The starting design is a 93-residue helical minibinder that sits against strands and loops of its target, a DUF6593 domain-containing protein from Agaricales.

Target sequence: MTTAPSTTYDLFFTGRDDPRACIVIGEDIKPVYFSFETRERNQLMSPSIKTTVYRNGSEQLCATLDWSPGNHLGSVTVVGTNRHLPMSHFVMPGSSPNARAFVSTADGKRYEWRRLRETPTSYDLYSAANIRIAVFRRYAQATVVGPSHGLFQYTFINDPLLVDALLALCINRWIDLHGL

Starting binder: GLEKYQDLIERIAQVTDPEELEALLKELVRELVRDYKDEGELREIAKEIGKEVVKHRPKSKFFKKNPPDVQAKLVADQLLGLAQEYKQEEAAR

A model of the two together, with the target as the first chain:
């Protein structure tokens, strides 16, 4: 194993412009593919909404998000870690009213997404050492992978951390979009 | 039935320009939404089109690096995302 030079990796958010139903795909330097797929299960008087997160096609389940009725926060399950907990415990209050933290299964360390005041659809990810290690920015752009509505740029190579960060971002965006 | 879409499928596979790709995908979506009113049928035809695009050996660097099943799913998911946007725009008129 060789240490790569410090680099920035891009993920394009494509497909539907919906935090719970989108495609997240990386370029050649670090090719990854994630899909967020949301289904409503229509059970008698008790509809449930489930977001399933896949990696590299439908064969690699990463996580599930089980939303409460009315699209309120529910629970999250991270596959392979036996973590099943309320979304309100997965995403916790952060260092300011505009920040929400999570503890990554990758290393047990605390990270936080900080929502930008001037562009409230934009977020920065900070490590416990207060280093910015990722950003999420909204745009509308034709890309080499098709139309894209969001750009996620990050500087770490830890895939379990990436999964945790994407799940936390999804929950943060949902909270902010719906005033929860 | 994919014969009606073959010209667009071939052009989508051969394009390397991001804006031309977007235009071709949108053109195909308008035809698909017209032809397939049932959401389940639309999903199935989008999957078939994704597989067909991959058979034409896409020139884009991204397609070549990914496994064929990821390539096909990407095309299908892009079509479905654009179809939902198109249907929403039509309903708002």

All structures and effects on binding described here are computed predictions, not measurements.

Binder helix 2 rests P18 and E22 against the target stretch from A142 to P147. On helix 4, F62 touches target I25 and V145, and K61 pairs with target D28. Helix 5 supplies the longest face: K73 forms a salt bridge with target E37, D77 hydrogen-bonds to target Y33, and Q78 bonds to target T14 and the V145 backbone. Each candidate is made from and compared with the reference, the best design so far.

The first candidate carries N66F, in a binder loop, and comes out ahead in the prediction. N66 has no stable contact with the target, whereas F66 lies against target I25 and Y33. The ring probably helps by covering this hydrophobic patch, and it is kept in the reference.

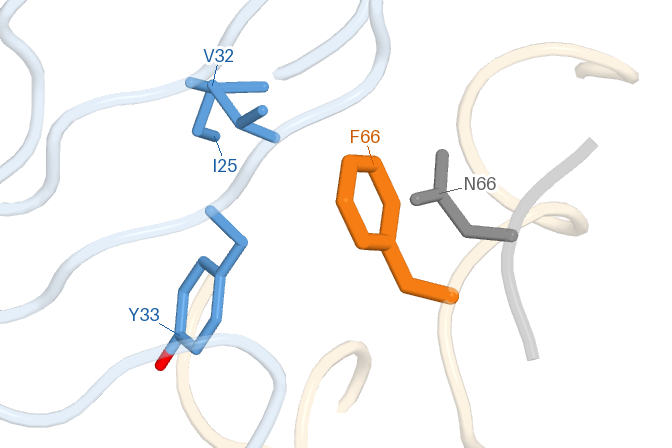
N66F beside target I25, V32 and Y33, with the old side chain gray, the new one orange and target residues blue. In every panel, a dashed line is a polar contact in that particular model; a bond that most other predictions lack is treated as absent in the text.

With Q78K, on helix 5, predicted affinity decreases sharply. The reference glutamine hydrogen-bonds to target T14 and the backbone of V145 and P147, while the lysine variant has no reliable modelled placement. An amide both donates and accepts hydrogen bonds, a pattern that the longer, charged lysine probably cannot reproduce.

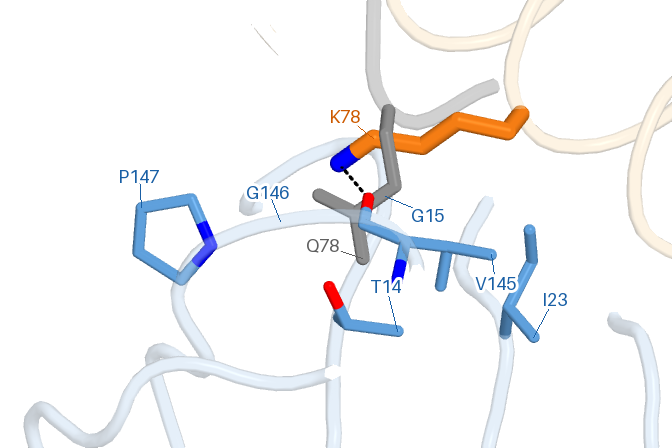
Q78K among target T14, G15, I23 and V145 to P147.

L21S, on helix 2, is expected to give a weaker binder. Leucine rests on target V145 and G146; serine instead touches target V144 and bonds to its backbone. Binder L74 and Q78 gain contact with target Y33 and V145, respectively, but these additions apparently do not repay the loss of leucine's nonpolar packing.

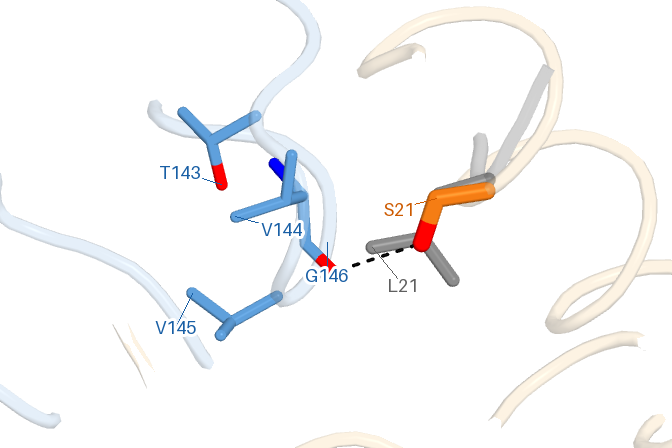
L21S alongside target T143 to G146.

Computed binding goes down steeply with Q78A. Alanine removes the amide that links helix 5 to target T14 and the nearby backbone, and no dependable complex emerges. Since a small side chain fails as lysine does, the lost hydrogen bonds are a likelier common cause than crowding.

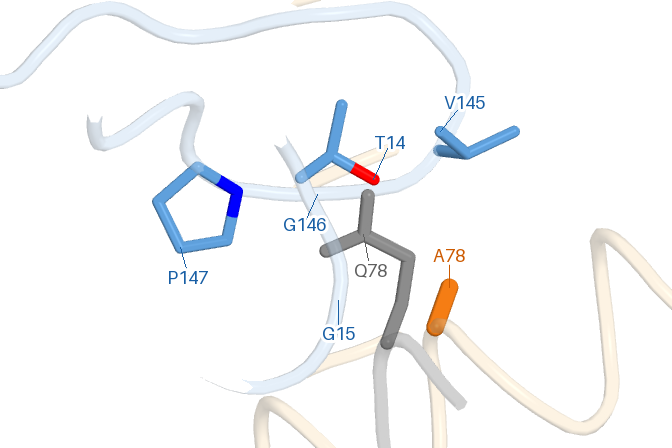
Q78A with target T14, G15 and V145 to P147.

The G81Y candidate, edited on helix 5, comes out far behind in the prediction. Glycine only grazes target G15 and R16, and with tyrosine the binder's position becomes uncertain. The helix may pass too close to this target loop to admit a large ring.

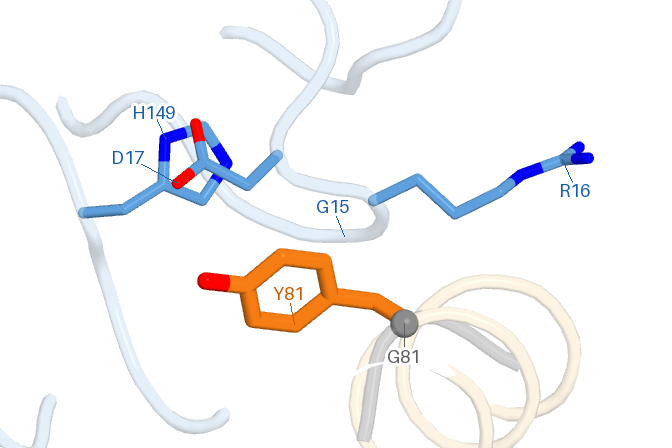
G81Y laid onto the earlier design's pose, near target G15, R16, D17 and H149.

For F66D, predicted affinity decreases greatly. The binder loop gives up the ring that covers target I25 and Y33, and the variant finds no convincing pose. A short, charged side chain seems ill suited to this patch, consistent with phenylalanine's advantage over asparagine.

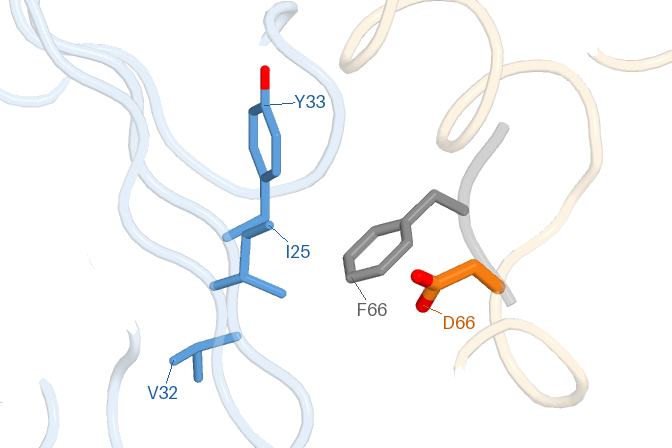
F66D next to target I25, V32 and Y33.

F63R, on helix 4, is expected to make a much weaker binder. F63 contacts target V145, whereas the arginine variant cannot be placed with confidence. Putting a charge into this nonpolar contact may disturb the interface, the binder's own packing, or both.

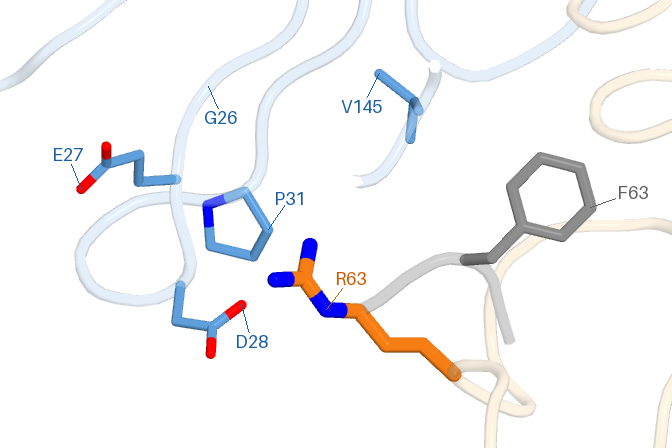
F63R overlaid on the earlier design's pose, with target G26 to D28, P31 and V145.

Under Q78D, computed binding goes down. Aspartate only brushes target T14, G15 and V145 to P147, without glutamine's hydrogen bonds. The penalty is milder than for lysine or alanine, but this side chain is probably too short, and it has no amide to donate a bond.

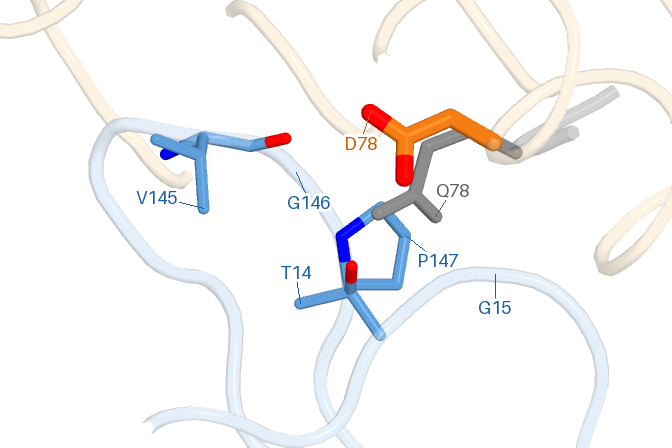
Q78D facing target T14, G15 and V145 to P147.

L82Y, on helix 5, falls far behind in the prediction. Leucine sits against target P147, and the tyrosine variant yields no trustworthy arrangement. Aromatic rings often stack well on proline, so the difficulty may be tyrosine's size and shape in this space.

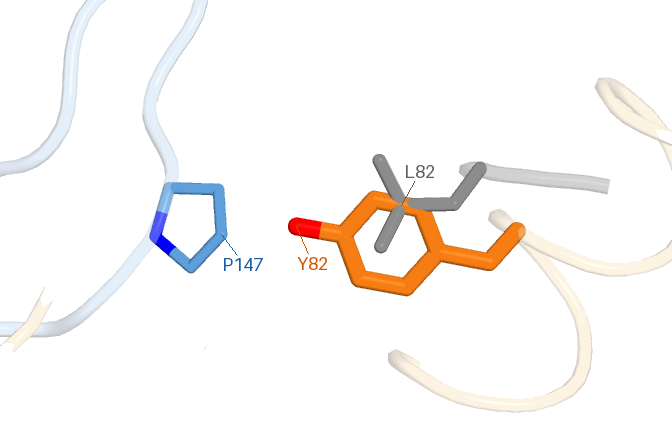
L82Y beside target P147.

With K73H, also on helix 5, predicted affinity decreases markedly. Lysine lies against target E37 and forms a salt bridge with it; with histidine, the binding mode is unresolved. Shorter and mostly uncharged, histidine is unlikely to maintain that pairing.

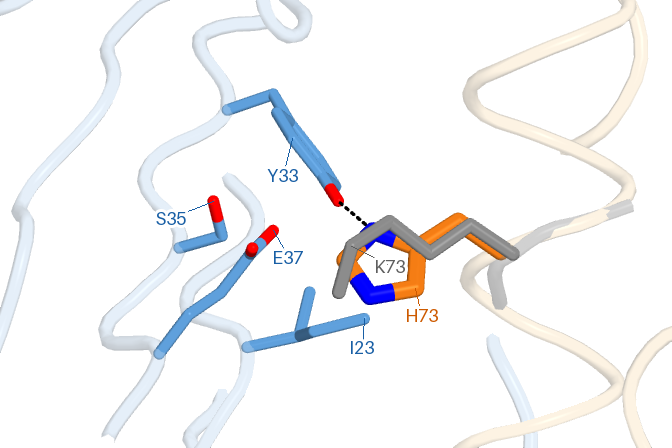
K73H near target I23, Y33, S35 and E37.

The G81H candidate is expected to be a far weaker binder. Glycine's light contact with target G15 and R16 gives way to a poorly defined complex. As with tyrosine, a rigid ring probably needs more room than the site offers.

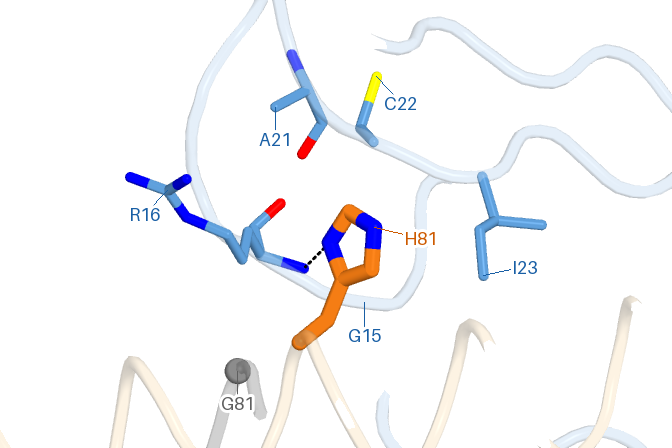
G81H with target G15, R16 and A21 to I23.

E22L, on helix 2, sends computed binding down sharply. Glutamate leans on target A142 and P147, and the leucine variant has no reliable pose. These contacts do not explain the result, since both partners are nonpolar and might well suit leucine.

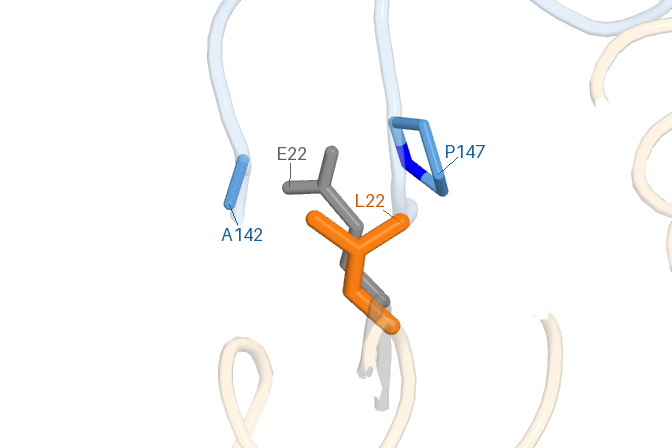
E22L next to target A142 and P147.

With Q84L, on helix 5, predicted affinity increases. Glutamine hardly reaches target R16, whereas leucine settles against it, plausibly using the nonpolar part of the arginine side chain. Although binder L74 loses its contact with target I23, this candidate becomes the reference, now N66F+Q84L.

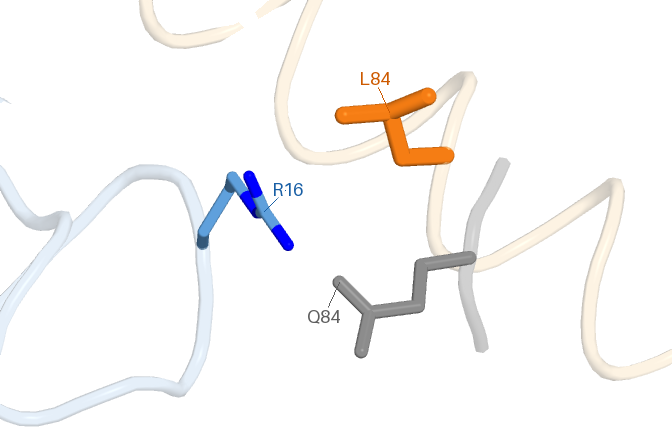
Q84L beside target R16.

Repeated on the updated reference, E22L again comes out far behind in the prediction. Glutamate's packing against target A142 and P147 is once more replaced by an uncertain placement. The penalty thus holds with either residue at binder position 84, although its cause remains unclear.

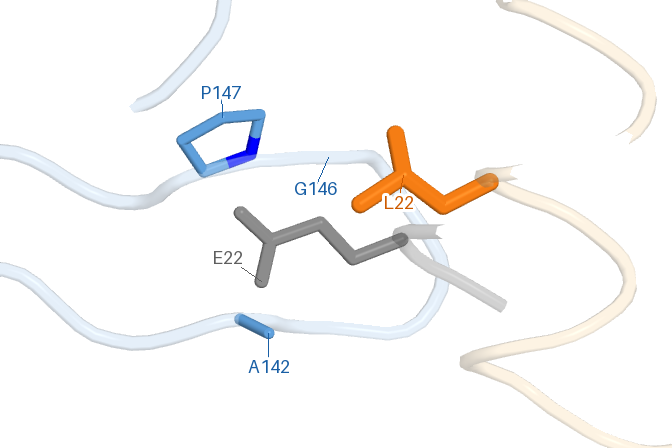
E22L with target A142, G146 and P147.

Computed binding goes down with G81E. Where glycine makes only glancing contact, glutamate touches target G15, R16 and I23 and forms a salt bridge with that arginine. The added contacts alone do not explain the decline. A flexible side chain may fit better than the rings do, yet still carry a cost in crowding or buried charge.

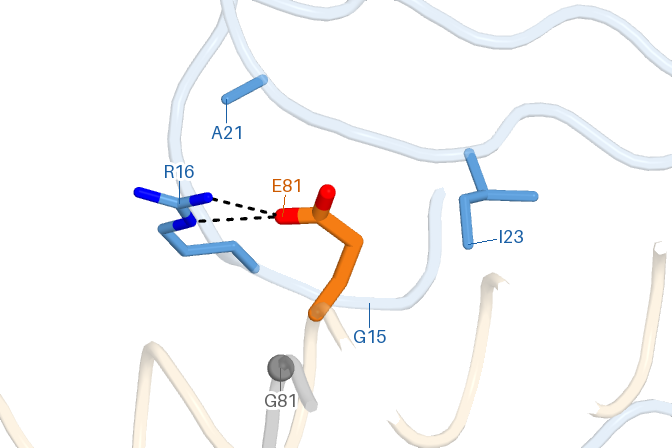
G81E among target G15, R16, A21 and I23.

L25Q, on helix 2, is expected to give a much stronger binder. Leucine only skims target G146 and P147, while glutamine hydrogen-bonds to the backbone of target V145, a residue that binder L74 now also touches. Binder P18, E19 and L21 lose contacts with target V144, A142 and G146, respectively. The new backbone bond plausibly outweighs these losses, and the edit joins the reference.

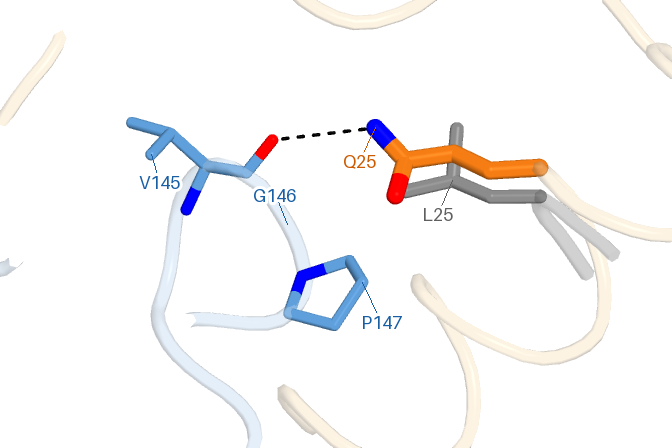
L25Q alongside target V145, G146 and P147.

For L74Y, on helix 5, predicted affinity decreases steeply. Leucine contacts target Y33 and V145; tyrosine reaches target I23, I25 and Y33 and bonds to the V145 backbone. Binder Q78 also gains a bond to that backbone, and binder E22 and F66 pick up target A142 and I25, respectively. However, binder Q25 loses its backbone bond, binder L21 leaves target V145, and binder F62 leaves target P31. The larger ring appears to rearrange the interface at the expense of more valuable interactions.

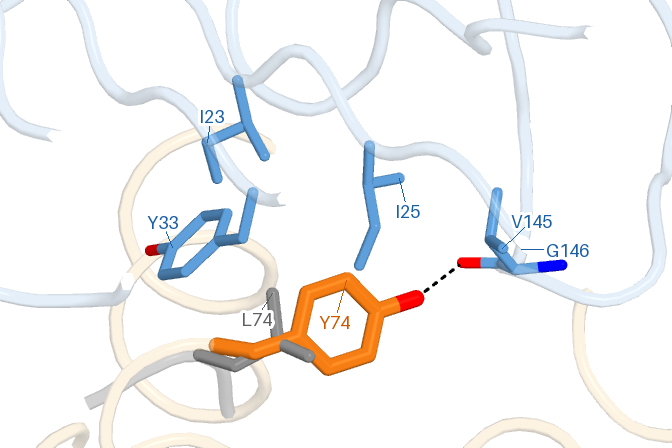
L74Y among target I23, I25, Y33, V145 and G146.

The best design overall is L25Q+N66F+Q84L, which comes out far ahead of the start in the prediction and has a confidently modelled interface.

Final binder: GLEKYQDLIERIAQVTDPEELEALQKELVRELVRDYKDEGELREIAKEIGKEVVKHRPKSKFFKKFPPDVQAKLVADQLLGLALEYKQEEAAR

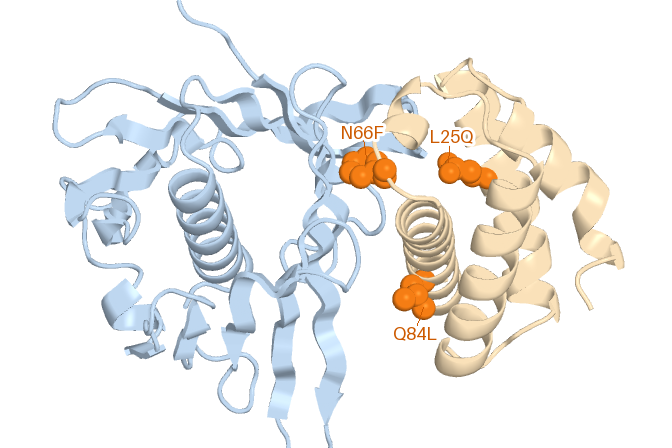
The whole final complex, with the target pale blue, the binder pale orange and the side chains changed by L25Q+N66F+Q84L as orange spheres.

Against this target, the predictions favor glutamine at binder positions 25 and 78, which in the final model hydrogen-bond to the target's V145 backbone and T14, respectively. They favor nonpolar packing around these bonds: binder L21, F62, F63 and L74 gather on target V145, and binder L82 meets target P147. Binder position 66 does best with phenylalanine, which ends up against target P31 and Y33, and position 84 with leucine against target R16. Lysine is preferred at binder position 73, opposite target E37, and glutamate over leucine at position 22, for reasons the contacts leave open.

The predictions disfavor polar or charged replacements at binder positions 21, 63 and 66, tyrosine in place of leucine at 74 or 82, and loss of the amide at 78. At binder position 81, close to target G15 and R16, they favor glycine over every larger residue tried, even one that adds a salt bridge.